The target is a bacterial protein of the thioesterase superfamily. Its site combines loops and strands, with arginines set among nonpolar side chains.

Target sequence: MKNHITFVKVRYSETDQMGFVHHSNYAQYLEIARLEWLEQLGISYKWMEENGVMLPVYNLNTTFKKSALFDDCLKIETSLRNIPTVRIMFDYKVYNQNEELLTVASTELIFMNTKTGRPMRCPKYILEKL

We start from this helical minibinder of 67 residues: QNFSFDEMQDTEEEVIYGLMKGNLTEGIRQKYIKILKKMIKYLEKYGDDEFSKALLKTQKLTLKELQ

In silico complex, binder last:
Amino acid sequence: MKNHITFVKVRYSETDQMGFVHHSNYAQYLEIARLEWLEQLGISYKWMEENGVMLPVYNLNTTFKKSALFDDCLKIETSLRNIPTVRIMFDYKVYNQNEELLTVASTELIFMNTKTGRPMRCPKYILEKL
Amino acid sequence: QNFSFDEMQDTEEEVIYGLMKGNLTEGIRQKYIKILKKMIKYLEKYGDDEFSKALLKTQKLTLKELQ
């Protein structure tokens, strides 16, 4: 639901000497993608934090099917798994410029009230846009 | 039926807080199991849209992990 497409160009510093993307970089690629997913709804994560809501990652899962290479243009399809509650869950599919599926991933994030330090349910300003 | 989405989310808030503190007591764990079972029963009976089906799958997995 509410699919969004993000493009990320693989940089040289993200690869090993054989040109393969080190798996640790995927956390950053997925972050770019889910932040853009929020932006497509008109929601700035910076604004959310300034207004007392943060969204830390609780779980990150990745399954690597084929290596990403230096200078690849990654196409990341981000989708909402279900209606957010205290948790928001994203599914990701990562393709290269040749439409080959490289990686399947998911993230689970928790809405946190920054003033109380406690979990909270998804804000209405997000739910209204779904 | 006796299911409330507000009660579920209140319970979820408590459980997640306990997990984050590294202190999921048996009492909180059982409370979460109870509300998840109620939610699953509700979704199985009334939830036929794509989001309800996805949520049902997720909550069944969560319940399995807790037991």

All structures and binding outcomes here are computer predictions, not measurements. Each round makes one or more swaps in the template, the best binder so far.

Round 1. If you make Q9E, predicted binding drops sharply. Binder Q9, in helix 1, rests against target T85 and R121. An acid near arginine sounds attractive, but the variant cannot be placed reliably, so the loss goes unexplained.

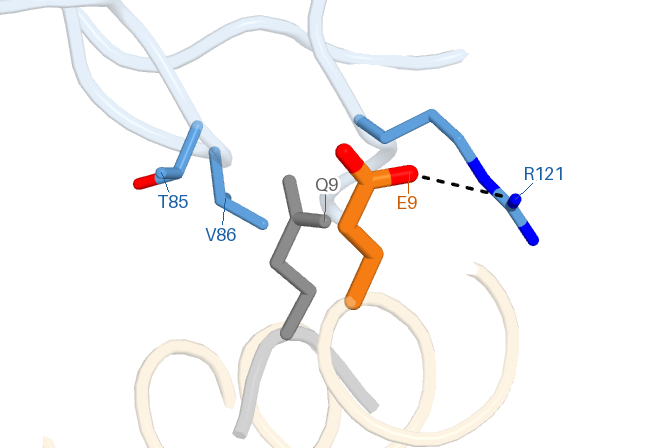
Q9E near target T85, V86 and R121, with the old side chain gray, the new one orange and target residues blue. Only one of the repeated predictions is pictured each time, with dashes for its possible hydrogen bonds; a bond that most other predictions lack is treated as absent in the text.

Round 2. If I had to sum up the prediction for E13R+Y17F+L19I+F51Y, it'd be much worse. Binder E13 pairs with target R121, while binder Y17, L19 and F51 meet the target around P119, Y58 and I83 respectively. No dependable complex emerges, and we cannot single out one swap.

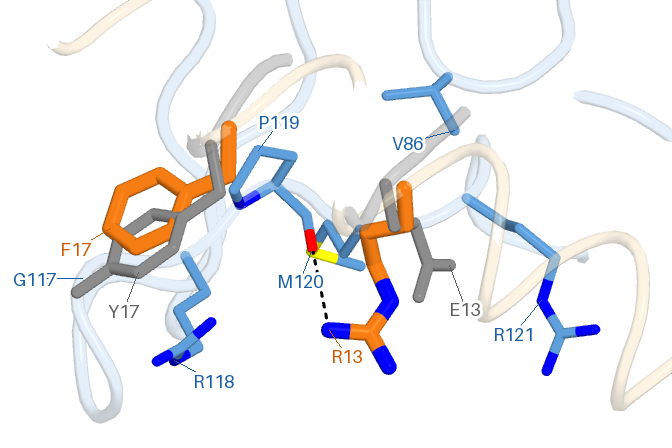
E13R and Y17F beside target R118, P119, M120 and R121.

Round 3. E13Y appears highly detrimental to predicted binding. Binder E13 touches target V86 and M120 and holds R121 by both a salt bridge and a backbone hydrogen bond. Tyrosine leaves the docking uncertain; perhaps its rigid ring fits poorly here.

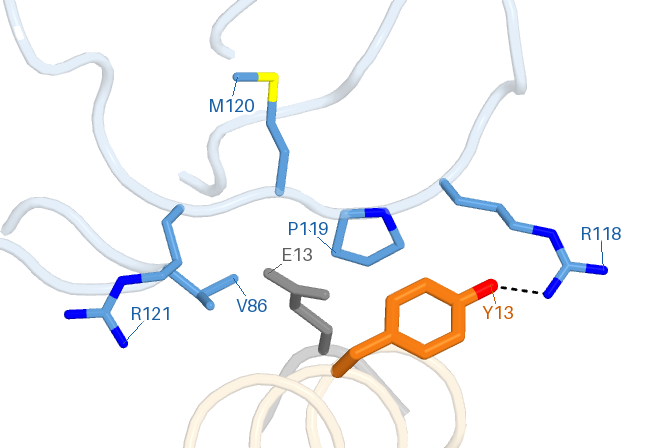
E13Y with target V86, M120 and R121.

Round 4. If you make T58F+T62Y in helix 3, modelled binding goes down. Binder T58 leans on target M89, and binder T62 grazes target R87. Two aromatic rings may crowd this face, though there is no trustworthy structure to check.

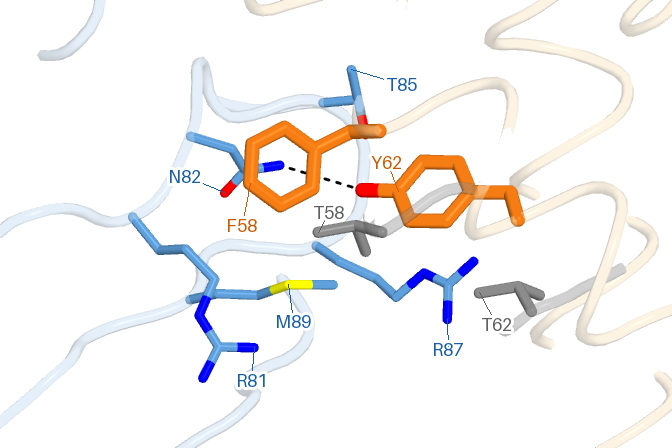
T58F and T62Y near target N82, R87 and M89.

Round 5. In a word, the prediction for T58D is neutral. Aspartate trades the contact with target M89 for a salt bridge to R81 and a hydrogen bond to N82, apparently an even exchange. The template stays.

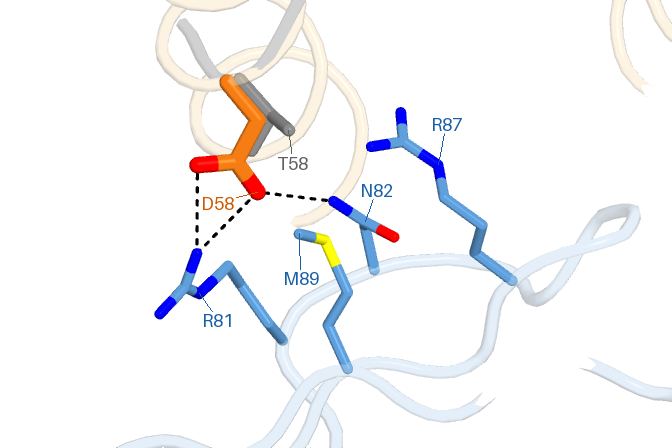
T58D with target R81, N82 and M89.

Round 6. Q59L appears beneficial to predicted binding, and enters the template. This helix 3 position gives up its hydrogen bond to target R87. Meanwhile binder A54 and T58 gain contacts at target I83 and N82, as binder F51 and L55 leave N82. The helix may simply sit better.

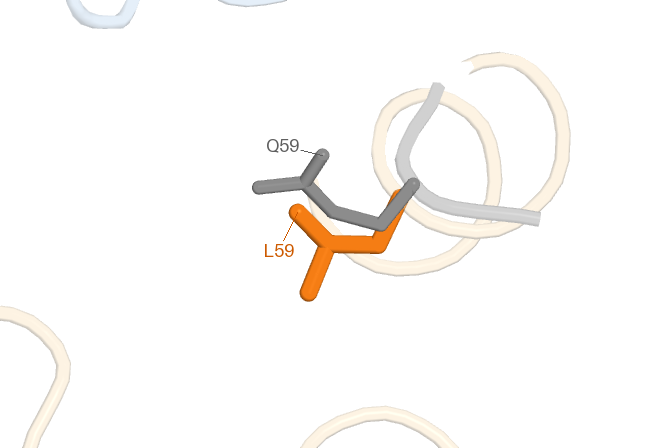
Q59L, with the old binder laid onto the new pose.

Round 7. Make F5M+L19I+L61K+T62S, and expected binding falls steeply. In the template, F5 touches target T85, L19 brushes target Y58, T62 hydrogen-bonds to target R87, and L61 has no lasting partner. Without a credible placement for the variant, the cause stays open.

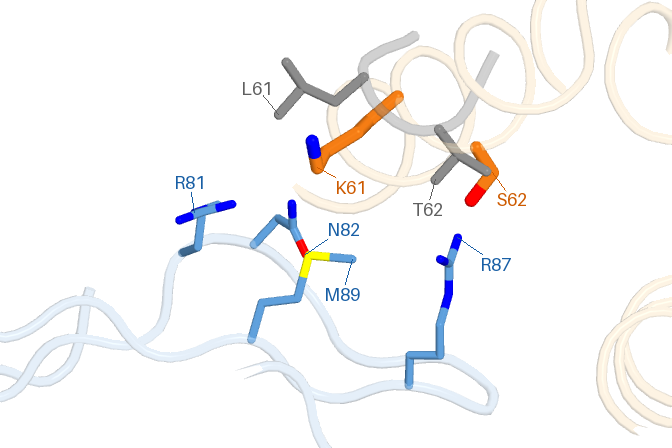
L61K and T62S near target R81, N82 and R87.

Round 8. My summary of D6E+Q9W+I16F+Y17W is a far worse prediction. Binder D6 and Q9 meet target R121, binder I16 nestles among target V86, R87, I110 and P119, and binder Y17 lies on target R118 and P119. Four larger side chains plausibly overfill this face, but their arrangement is unresolved.

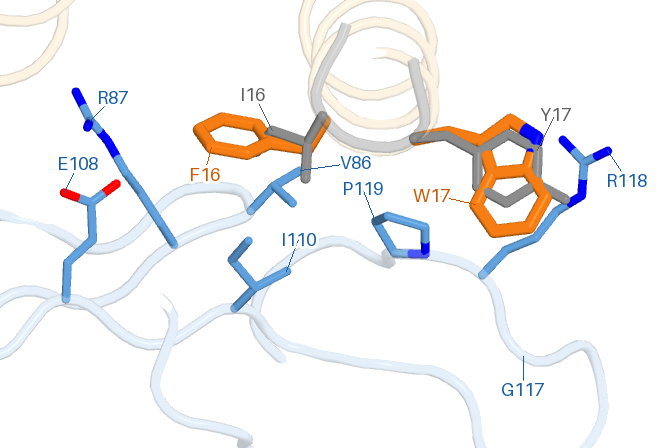
I16F and Y17W among target V86, I110, R118 and P119.

Round 9. D6H+Q9M appears detrimental to computed binding. At binder position 6, the salt bridge to target R121 becomes a hydrogen bond. Binder M9 adds a contact with target T85, which binder F5 loses. The missing charge pair is a reasonable suspect, although neither swap is tested alone.

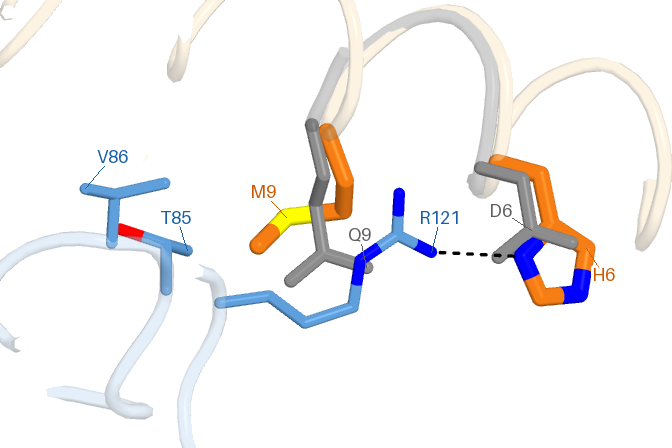
D6H and Q9M beside target T85, V86 and R121.

Round 10. If you make E13K+I16M, predicted binding goes far down. These swaps replace an acid paired with target R121 and a branched side chain seated against target V86 and I110. No reliable complex shows which matters.

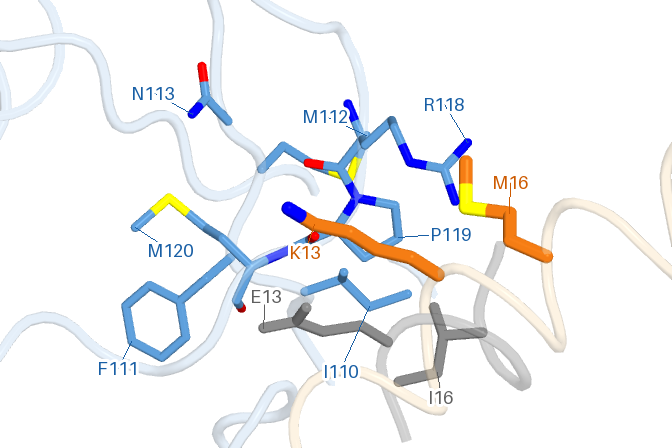
E13K and I16M laid onto the earlier design's pose, near target I110, P119 and M120.

Round 11. One word for the prediction on T11V+D48E is better, and both are carried forward. Neither binder position, one in helix 1 and one in a loop, keeps hold of the target before or after, so contacts do not explain the gain.

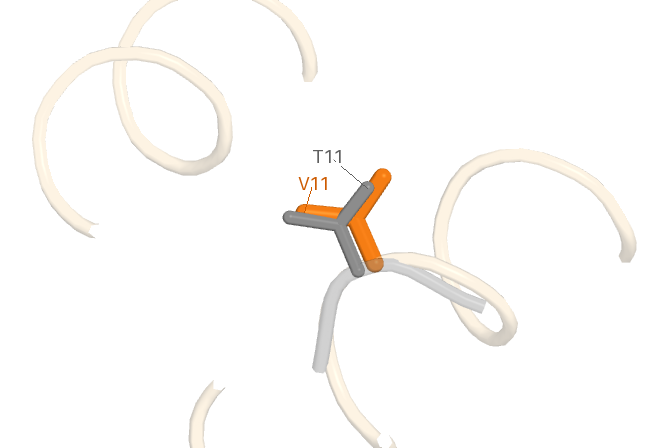
A close-up of T11V in the binder.

Round 12. E12K+Y17H appears very damaging to modelled binding. Binder E12 hydrogen-bonds to target T85 and the V86 backbone, while binder Y17 covers target R118 and P119. Lysine's side chain cannot accept hydrogen bonds and histidine offers less surface. Either could matter, since the variant's position is uncertain.

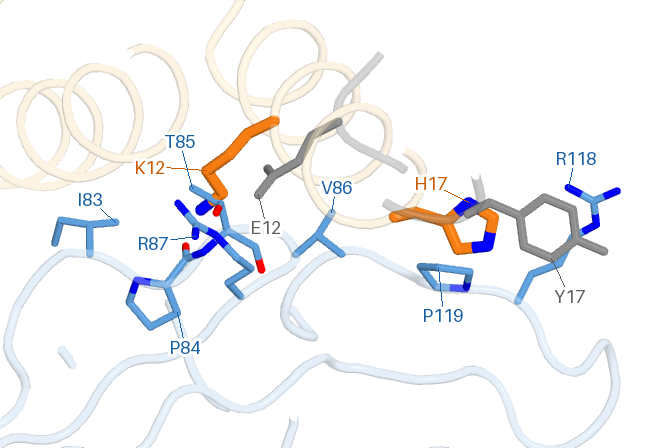
E12K and Y17H laid onto the earlier design's pose, near target T85, V86, R118 and P119.

Round 13. If you make T62S, expected binding stays put, as does the template. Serine keeps the hydrogen bond to target R87, suggesting that threonine's methyl group is dispensable.

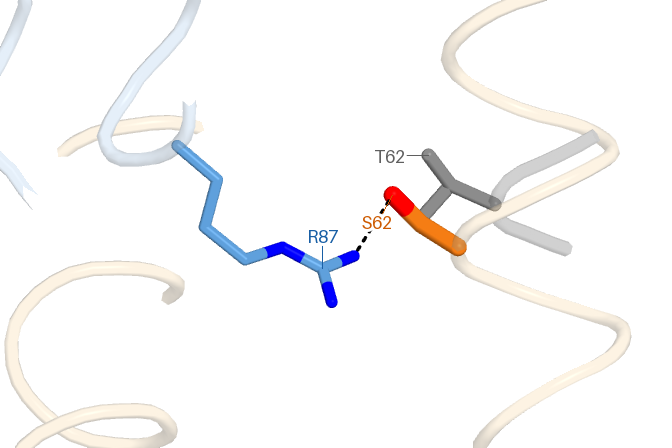
T62S beside target R87.

Round 14. If I had to sum up L61A in a word, the prediction would be better, and the template takes it. Both side chains only skim target N82, so the contacts offer no reason. Alanine's liking for helices might help.

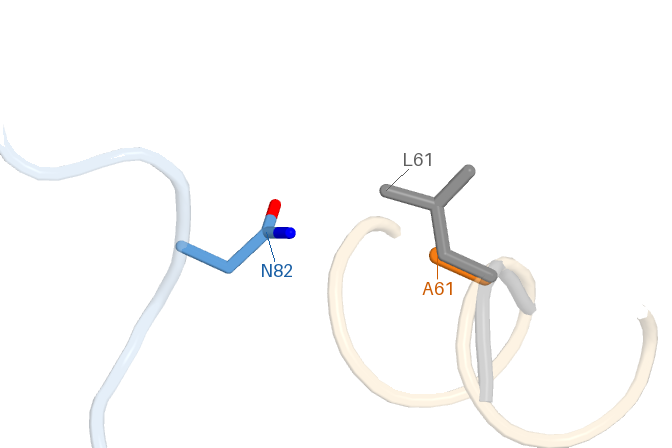
L61A beside target N82.

Round 15. E13K appears favorable for predicted binding, and is kept. Lysine loses glutamate's bonds to target R121 and brings a like charge close to it, but lies against target P119 as well as M120. Elsewhere, binder F5 reaches target L127, and binder D6 gains packing with target R121 and a salt bridge to K124. These gains may outweigh the repulsion. Round 10 included the same swap, but with I16M and on an earlier template, so context seems to matter.

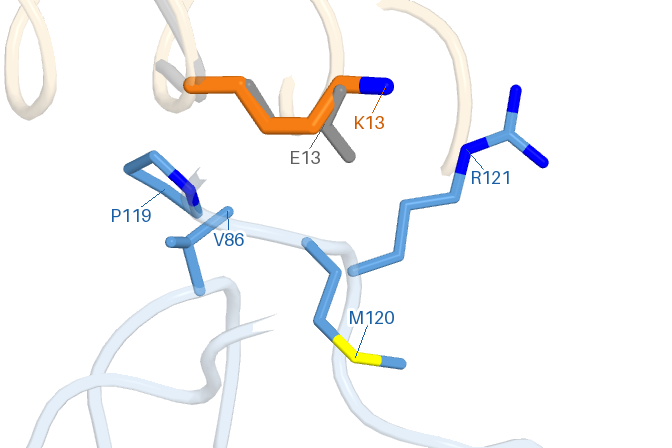
E13K with target P119, M120 and R121.

Round 16. If you make K13E+E14D+I28E+T62S, computed binding goes up, and all four enter the template. Binder E13 recovers its bonds to target R121, binder D14 forms a new salt bridge to target R118, and binder S62 hydrogen-bonds to target R87, which T62 was by now only grazing. Binder position 28, in helix 2, still has no regular partner. Better pairing with the arginines is a plausible reason, but the credit belongs to the group.

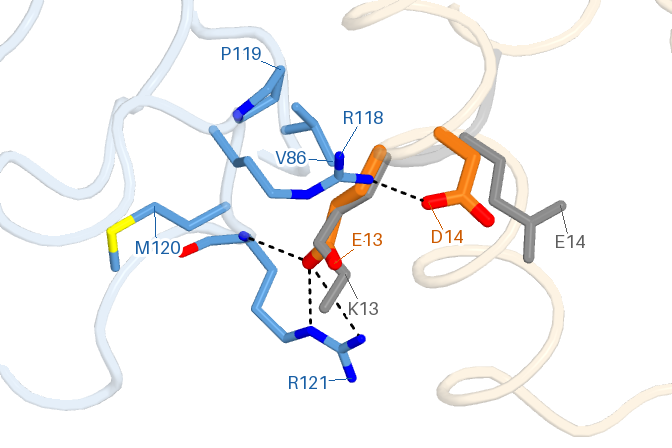
K13E and E14D near target R118, P119 and R121.

Round 17. I16M appears inconsequential for predicted binding, so isoleucine stays. Methionine keeps target V86, I110 and P119 while exchanging R87 for Y58. This patch apparently accepts a flexible nonpolar chain of similar size.

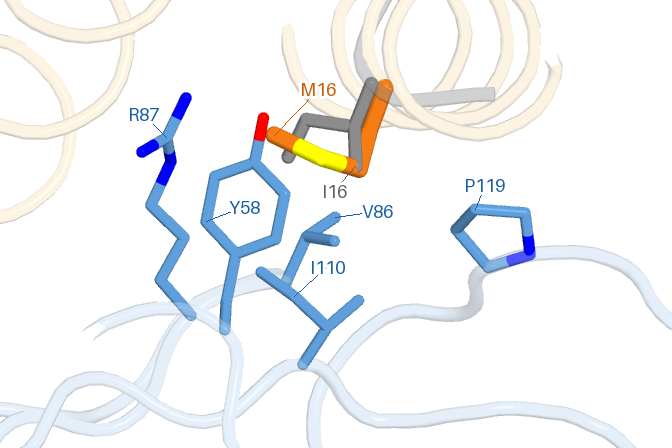
I16M among target Y58, V86, R87, I110 and P119.

The best design overall comes from round 16. It carries T11V+E14D+I28E+D48E+Q59L+L61A+T62S, has a confidently modelled interface, and is predicted to bind far better than the start.

Final sequence: QNFSFDEMQDVEEDVIYGLMKGNLTEGERQKYIKILKKMIKYLEKYGEDEFSKALLKTLKASLKELQ

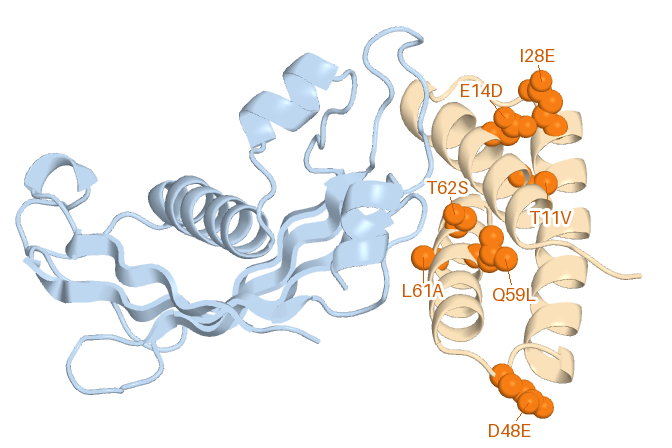
The whole final complex, with the target pale blue, the binder pale orange and side chains that differ from the start as orange spheres.

What does this target want? The predictions favor acids around a nonpolar center. Binder D6, D10 and E13 pair with target R121, binder D14 with target R118, and binder E12 and E65 with target R87. At the center, binder position 16 suits isoleucine or methionine against target V86, I110 and P119, flanked by binder Y17 and M20. In helix 3, binder F51 and A54 cover target I83, while the small hydroxyl side chains of binder T58 and S62 engage target R87. Leucine at binder 59 and alanine at 61 are also favored, despite little direct contact.

The predictions argue against tyrosine at binder 13, although lysine can work there, and against glutamate at 9, so not every added acid helps. More tentatively, because these swaps come only in groups, they discourage added aromatic bulk at binder 9, 16, 17, 58 and 62, and removing the acids at 6 and 12.